The target was an HTH LytTR-type domain-containing protein from Eubacteriales.

Target sequence: MRIYLCDESAKERSAIKKCVDKYLRGNYQVSIKEFSSVENMLSELPVNKPSLMIVNLPEQKIKDPVIVKKLQGRKCNQKMIMTAASECYAMDAFSVYADGFLIKPFVQQQVDCALNRFQNMFYQMKKNISFMVDRTMKKFCLDEIIYMETCGHATMIHTLHGDFRTNCSLTRAKEKMPDGGDFVTCGKSYYINAGYIKDVTKTEIILRGGEQIYIPTRLQKELCLLWQMKVNNNIL

Starting minibinder sequence: MPLFKRTEDPSPAVVREVLEAMRRVKANPGKPPTKQQLFDAAGEYGRLRRARQKIPELDAAFDELKALIREAIEKYLR

Backbone model:
């Protein structure tokens, strides 16, 4: 699946891309492609694959009957979120049959709300990993894994649905993980999904479920600073 | 609280259900919809209209739905 970001402004494309990347957290088989021209974006839309477009339409394009007809006639799996500078442009969404609407400047919470309308598209694109558990291959979606921890020579996989033991080292388990996931290494013993981190203190990672994971002394400054940068980027 | 139940099925019954939800918004000026509820209504209009472009019997329902959503946006999102 691909998300298409179309805006003449590179600044605005960068702003929405940051919000979309954070919403996805690397948990999905989804790529992002940017365009400055709606015509170029439309020429690259796949016929038989689901697509989500996040599009700013200049007034000239909204008034162009060729562009309007193409957008109106898009396939049902070609979803479109229209972006605009203010709410008064929401009227233009009717003329192109937009599936959603976002107002600039892009705020993470508002982008999350808009993307949640398309959760069924993302659900089928979830990244997963399989581990041997009790002599059976068990499949785990990345967004269900809270953290993995060393358990002797084995690895304990902590998930929303319980804890599972697999007979491989944490190092080998990490090598099996799909690329681009939002997981953090904490020493030799922990591999933590950043989506479940509630807070990072000087000495501990605090998970949303209340678990507290000690940060080895040599990593304490680095992880605390990285967490503070992640928190502050939502404000900027 | 959503104004209407969201379904994947773009049937004629769903069109009329969303239309009735917007009629209730107009009938209750003391209960203004949120910005998000109006954006959800606009998005649902677009989804349903694309799925039902070739059904002339629904044209009047879509015209009224569009008019009600426009009216609510102009009234509450100034």
């Amino acid at each position: 699946m691909r998300i298409y970001l179309c805006d003449e402004s590179a600044k605005e494309r960068s702003a929405i891309k940051k919000c979309v990347d954070k919403y996805l957290r690397g948990n999905y088989q989804v790529s992002i492609k940017e365009f400055s021209s709606v015509e170029n974006m439309l020429s690259e839309l796949p016929v038989n694959k689901p697509s989500l477009m996040i599009v700013n339409l200049p007034e000239q394009k909204i008034k162009d009957p060729v562009i309007v007809k193409k957008l109106q006639g898009r396939k049902c799996n070609q979803k479109m979120i229209m972006t605009a500078a203010s709410e008064c442009y929401a009227m233009d969404a009717f003329s192109v049959y937009a599936d959603g609407f976002l107002i600039k400047p892009f705020v993470q919470q508002q982008v999350d709300c808009a993307l949640n309308r398309f959760q069924n598209m993302f659900y089928q694109m979830k990244k997963n990993i399989s581990f041997m558990v009790d002599r059976t291959m068990k499949k785990f979606c990345l967004d269900e894994i809270i953290y993995m921890e060393t358990c002797g020579h084995a690895t304990m996989i902590h998930t929303l649905h319980g804890d599972f033991r697999t007979n491989c080292s944490l190092t080998r388990a990490k090598e099996k993980m799909p690329d681009g996931g939002d997981f953090v290494t904490c020493g030799k013993s922990y591999y933590i999904n950043a989506g479940y981190i509630k807070d990072v203190t000087k000495t501990e990672i605090i998970l949303r479920g209340g678990e507290q994971i000690y940060i080895p002394t040599r990593l304490q400054k680095e992880l605390c600073l990285l967490w503070q940068m992640k928190v502050n980027n939502n404000i900027l | 609280m959503p104004l209407f139940k969201r379904t994947e099925d773009p049937s004629p019954a769903v069109v009329r259900e969303v239309l009735e939800a917007m009629r209730r918004v107009k009938a209750n000026p003391g209960k203004p919809p949120t910005k998000q509820q109006l954006f959800d209504a606009a998005g649902e209009y677009g989804r349903l209209r694309r799925a039902r472009q070739k059904i002339p019997e629904l044209d009047a329902a879509f015209d009224e739905l569009k008019a009600l959503i426009r009216e609510a946006i102009e009234k509450y999102l100034r």

Nothing here was measured: every structure and every effect on binding is a prediction.

The first candidate carried four binder mutations: Phe39 to Leu, Arg47 to Tyr, Arg50 to Gly and Lys54 to Arg, all in helix 2. Phe39 had rested on the target's Phe101 and Ile103, Arg47 had only grazed its Lys79 and Asp99, and Lys54 had no lasting contact. Arg50 had touched target Arg74, Lys75 and Tyr97 and paired with Asp99, but lay near the positive charges of Arg74 and Lys79. This candidate was predicted to bind better and became the working design.

Leu39 kept the same partners. Tyr47 lay against target Lys79, Arg117 and Phe118, with a backbone hydrogen bond to Asp99, while Gly50 made little contact. Elsewhere, binder Lys66 gained a hydrogen bond to target Tyr97, and binder Lys35 lost its salt bridge to target Glu87. Added aromatic packing and reduced charge repulsion may both have helped, though no single mutation could be credited.

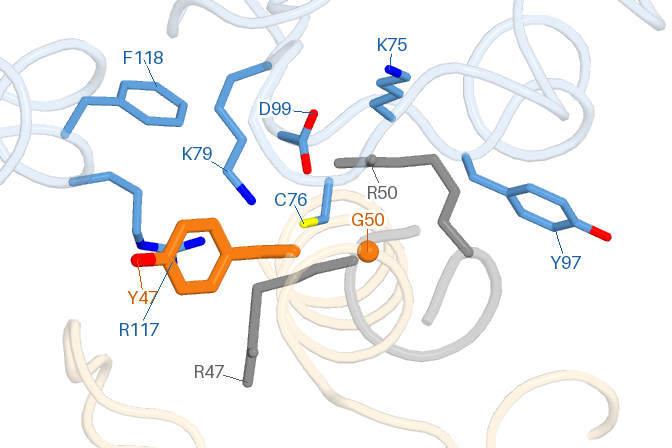
Arg50 to Gly and Arg47 to Tyr near target Lys79, Asp99, Arg117 and Phe118, with old side chains gray, new ones orange and target residues blue. In every panel, a dashed line is a polar contact in that particular model; some don't hold up in repeat predictions, and the text doesn't count them.

Next came Lys35 to His and Ala42 to Phe in helix 2. Lys35 had leaned on target Glu87, and Ala42 had just reached target Phe94 and Ala98. The modelled interface deteriorated sharply, and neither mutation was kept. The binder could not be placed reliably, so its new contacts were unknown, but a phenyl ring may have been too large for the space at 42.

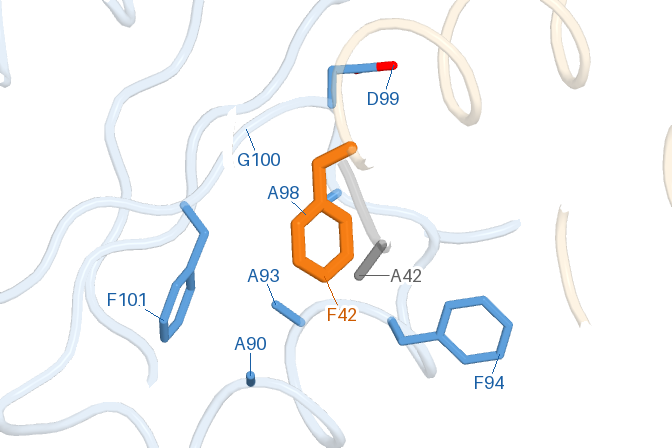
Ala42 to Phe among target Ala90, Phe94, Ala98 and Phe101.

Another candidate combined Thr7 to Ser, Glu8 to Asp and Arg78 to Gln in the loops with Gly50 to Arg. Glu8 had hydrogen-bonded to target Asn120. The others had only brushed the target: Thr7 at Arg117, Gly50 at Cys76 and Lys79, and Arg78 at Cys88. By the score it was far inferior, and it was dropped. No dependable complex emerged; renewed repulsion at 50 and the shorter reach of aspartate were both possible causes.

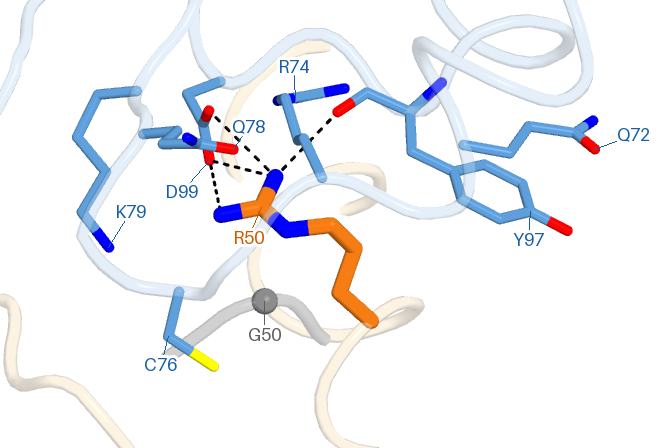
Gly50 to Arg beside target Arg74, Lys79, Tyr97 and Asp99.

Glu8 to Asp was then joined by Ala21 to Tyr, Lys35 to Asn and Leu77 to Gly. Glu8 and Lys35 had contacted target Asn120 and Glu87, respectively. Ala21 in helix 1 had no regular partner, and Leu77 in the terminal loop had skimmed target Glu87, Cys88 and Ala90. The set was predicted to weaken binding greatly and was discarded. Its placement was uncertain, and although this and the previous candidate shared Asp8, neither isolated it.

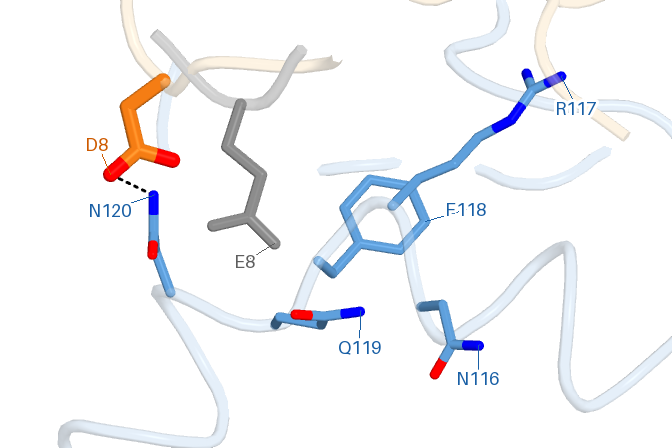
Glu8 to Asp alongside target Asn116 through Asn120.

Two neighbours in helix 2 changed together, Lys35 to Asn and Gln36 to Tyr. Lys35 had lain against target Glu87, whereas Gln36 had made no consistent contact. The modelled interface improved, and both mutations entered the working design. Asn35 still touched target Glu87, and Tyr36 found no steady partner, so local contacts did not explain the gain. Farther away, binder Asp9 and the Glu8 backbone hydrogen-bonded to target Asn120 in place of the Glu8 side chain, and binder Asp40 gained a backbone hydrogen bond to target Arg117.

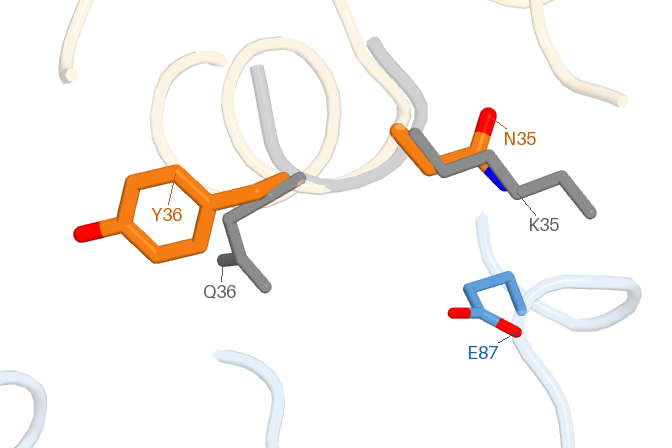
Lys35 to Asn and Gln36 to Tyr with target Glu87.

Ala42 to Gly removed a single methyl group from a residue that now sat against target Phe94. By the model, this candidate was much less likely to bind, so alanine stayed. No clear binding arrangement was found. Glycine probably gave up a hydrophobic contact and made the helix less stable. Together with the earlier phenylalanine candidate, this suggested a site suited to a small side chain.

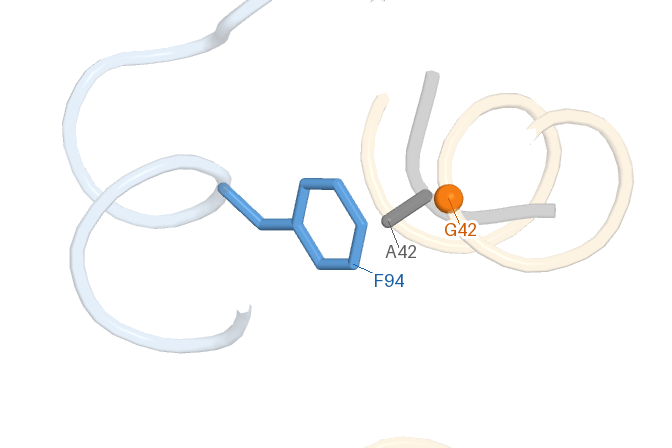
Ala42 to Gly next to target Phe94.

Leu39 to Phe and Tyr47 to Arg restored two starting residues. Leu39 had nestled against target Ala90, Phe101 and Ile103, and Tyr47 had engaged target Lys79, Asp99, Arg117 and Phe118. This candidate was predicted to bind far worse and was not retained. The model settled on no trustworthy complex, but arginine would have replaced an aromatic ring with a positive charge near two basic target residues.

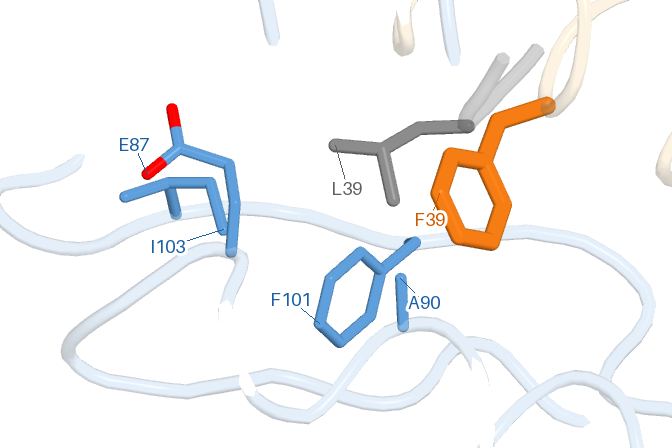
Leu39 to Phe, overlaid on the earlier pose, with target Ala90, Phe101 and Ile103.

Helix 2 then received Asn35 to Ile, Leu39 to Lys, Glu44 to Lys and Tyr47 to His. Asn35 had touched target Glu87, Leu39 the hydrophobic patch around target Phe101, and Tyr47 the site around target Phe118. Glu44 had formed a salt bridge with target Arg117. This candidate was far inferior by the score, leaving the working design unchanged. Its contacts could not be assigned, but lysine plausibly suited neither a nonpolar patch nor a place opposite arginine.

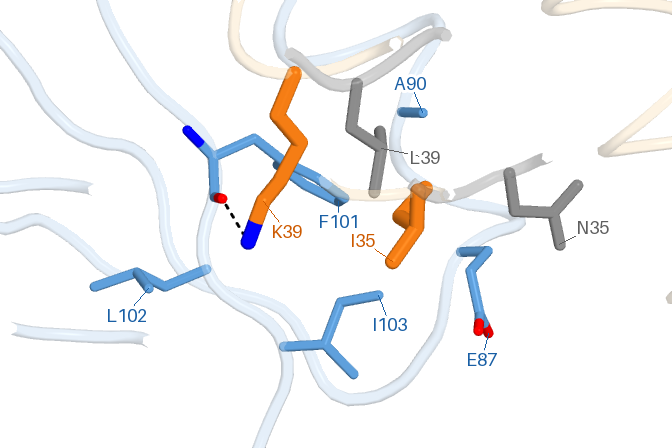
Leu39 to Lys and Asn35 to Ile near target Glu87, Ala90, Phe101 and Ile103.

Tyr47 to Ala was paired with Arg70 to Pro. The tyrosine had covered target Lys79, Arg117 and Phe118, and Arg70 in helix 3 had rested on target Met91. Predicted binding weakened greatly, and the pair was set aside. There was no credible structure to inspect, and either the missing ring or proline's disruption of the helix could have been responsible.

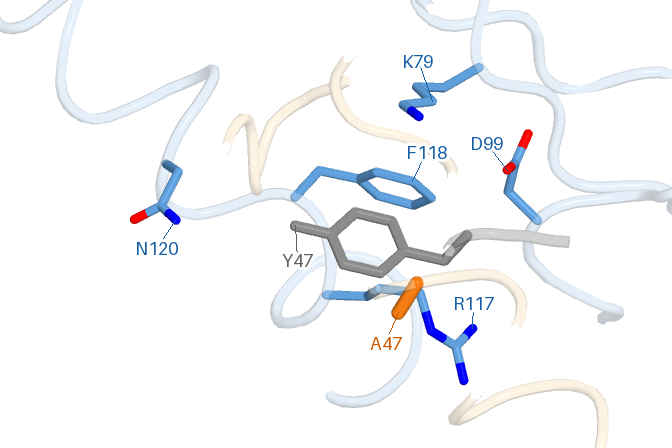
Tyr47 to Ala, superimposed on the earlier pose, with target Lys79, Arg117 and Phe118.

Tyr47 to Arg and Gly50 to Arg returned both original arginines. Tyr47 had held its contacts around target Lys79 and Phe118, while Gly50 had lightly touched target Cys76 and Lys79. By the model, this candidate was far less likely to bind, and it was not adopted. Although its geometry was unresolved, two added positive charges near target Lys79 offered a likely explanation.

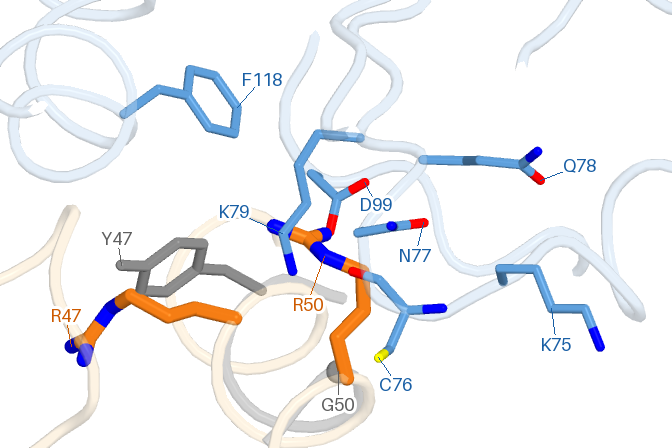
Gly50 to Arg and Tyr47 to Arg, laid over the earlier pose, with target Lys75, Lys79, Asp99 and Phe118.

A more scattered set comprised Arg6 to Leu, Glu44 to Gln, Tyr45 to Met and Arg70 to Val. Loop residue Arg6 had touched target Arg117 despite their like charges, and Glu44 had paired with that same arginine. Tyr45 had lain on target Phe94 and Tyr97, and Arg70 on target Met91. The modelled interface deteriorated severely, so none was kept. The binder's position was unclear; losing a salt bridge and aromatic packing may have outweighed any relief of repulsion.

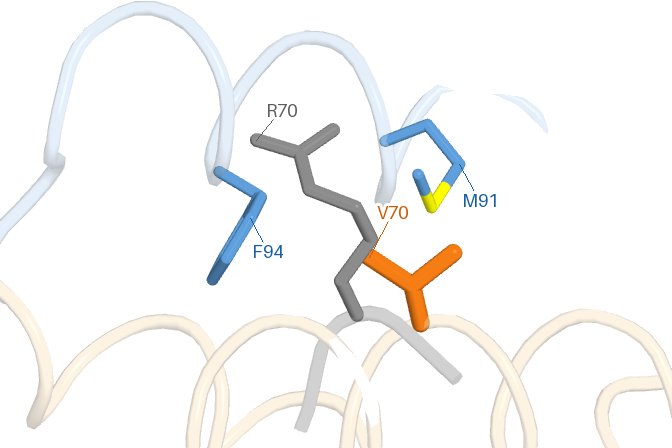
Arg70 to Val beside target Met91 and Phe94.

Gly46 to Met altered a helix 2 position in faint contact with target Tyr97, Ala98 and Asp99. The candidate was predicted to bind much worse, and glycine remained. No reliable fit was obtained. The helix probably passed too close to the target here to accommodate a long side chain.

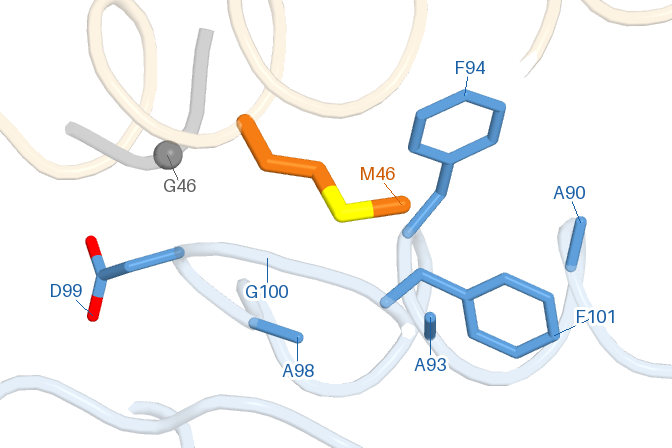
Gly46 to Met among target Phe94, Ala98, Asp99 and Phe101.

Thr7 to Ser and Glu8 to Asp reappeared, now with Asp40 to Glu and Tyr47 to Asn in helix 2. Thr7 had no stable partner, and the Glu8 backbone had hydrogen-bonded to target Asn120. Asp40 had held target Arg117 through a salt bridge and a backbone hydrogen bond, and Tyr47 had occupied its site by target Phe118. The combination was predicted to weaken binding greatly and was rejected. Its contacts remained unknown, but loss of the tyrosine ring was a plausible cause, since every candidate that replaced Tyr47 fared similarly.

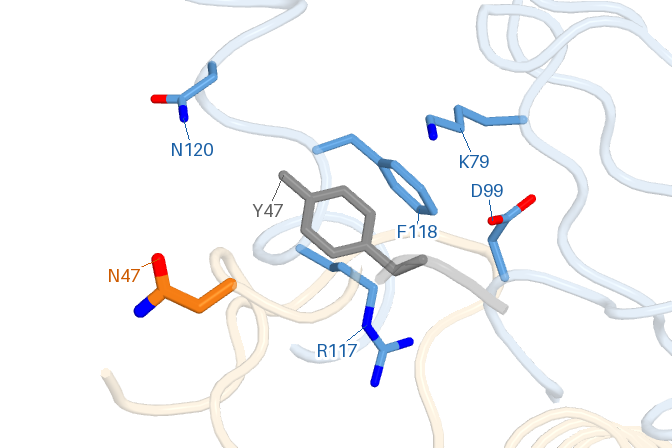
Tyr47 to Asn, placed on the earlier pose, with target Lys79, Asp99, Arg117 and Phe118.

Arg49 to Trp replaced a helix 2 residue that had leaned on target Tyr97. By the score this was greatly inferior, and arginine was retained. The new contacts could not be determined, but a broad, rigid indole may have been unable to fit where a flexible chain had.

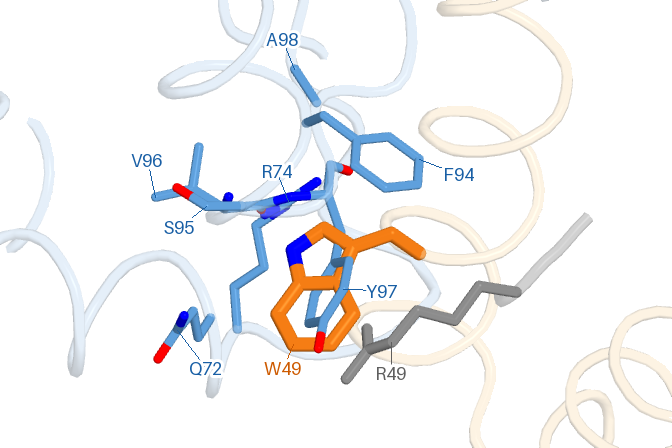
Arg49 to Trp, overlaid on the earlier pose, with target Gln72, Arg74, Phe94 and Tyr97.

Gly43 to Val changed a helix 2 residue that had only grazed target Ala98, Asp99, Gly100 and Arg117. This candidate was predicted to bind far better and became the working design. Val43 sat against target Ala98, Gly100 and Phe101, probably filling a gap with nonpolar surface. Binder Tyr36 now reached target Glu87 and Phe101, and binder Thr7 gained a backbone hydrogen bond to target Arg117. Binder Glu8 and Asp40 lost their backbone hydrogen bonds to the target, and Leu39 lost contact with target Ile103.

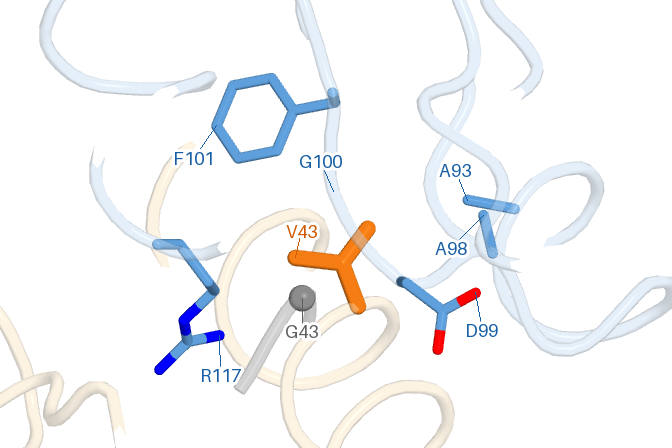
Gly43 to Val among target Ala98, Asp99, Gly100 and Phe101.

That candidate was the best overall and was predicted to bind far better than the starting design. It carried Asn35, Tyr36, Leu39, Val43, Tyr47, Gly50 and Arg54.

Final sequence: MPLFKRTEDPSPAVVREVLEAMRRVKANPGKPPTNYQLLDAAVEYGYLRGARQRIPELDAAFDELKALIREAIEKYLR

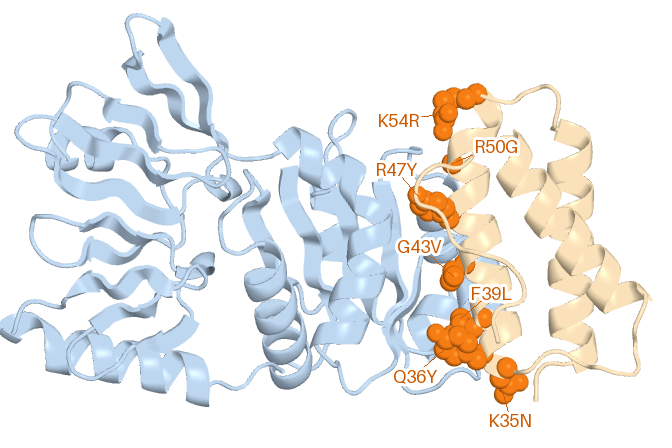
The final complex, with the target pale blue, the binder pale orange and side chains that differ from the start as orange spheres.

The predictions favored a binder whose helix 2 closely matched the surface around target Phe94, Tyr97, Ala98 and Phe101. Single mutations gave the clearest preferences: alanine over glycine at 42, valine over glycine at 43, glycine over methionine at 46, and arginine over tryptophan at 49. Grouped mutations pointed, less certainly, to an aliphatic residue at 39, aromatic rings at 45 and 47, an acid at 44 facing target Arg117, and a small, uncharged residue at 50. Binder Asn35 and Tyr36 extended the interface to target Glu87, while Lys66, Ile69, Arg70 and Ile73 in helix 3 gathered around target Phe94. The predictions argued against bulk at 46 and probably at 42, and suggested avoiding positive charge at 39, 44, 47 and 50, aspartate at 8, and proline at 70.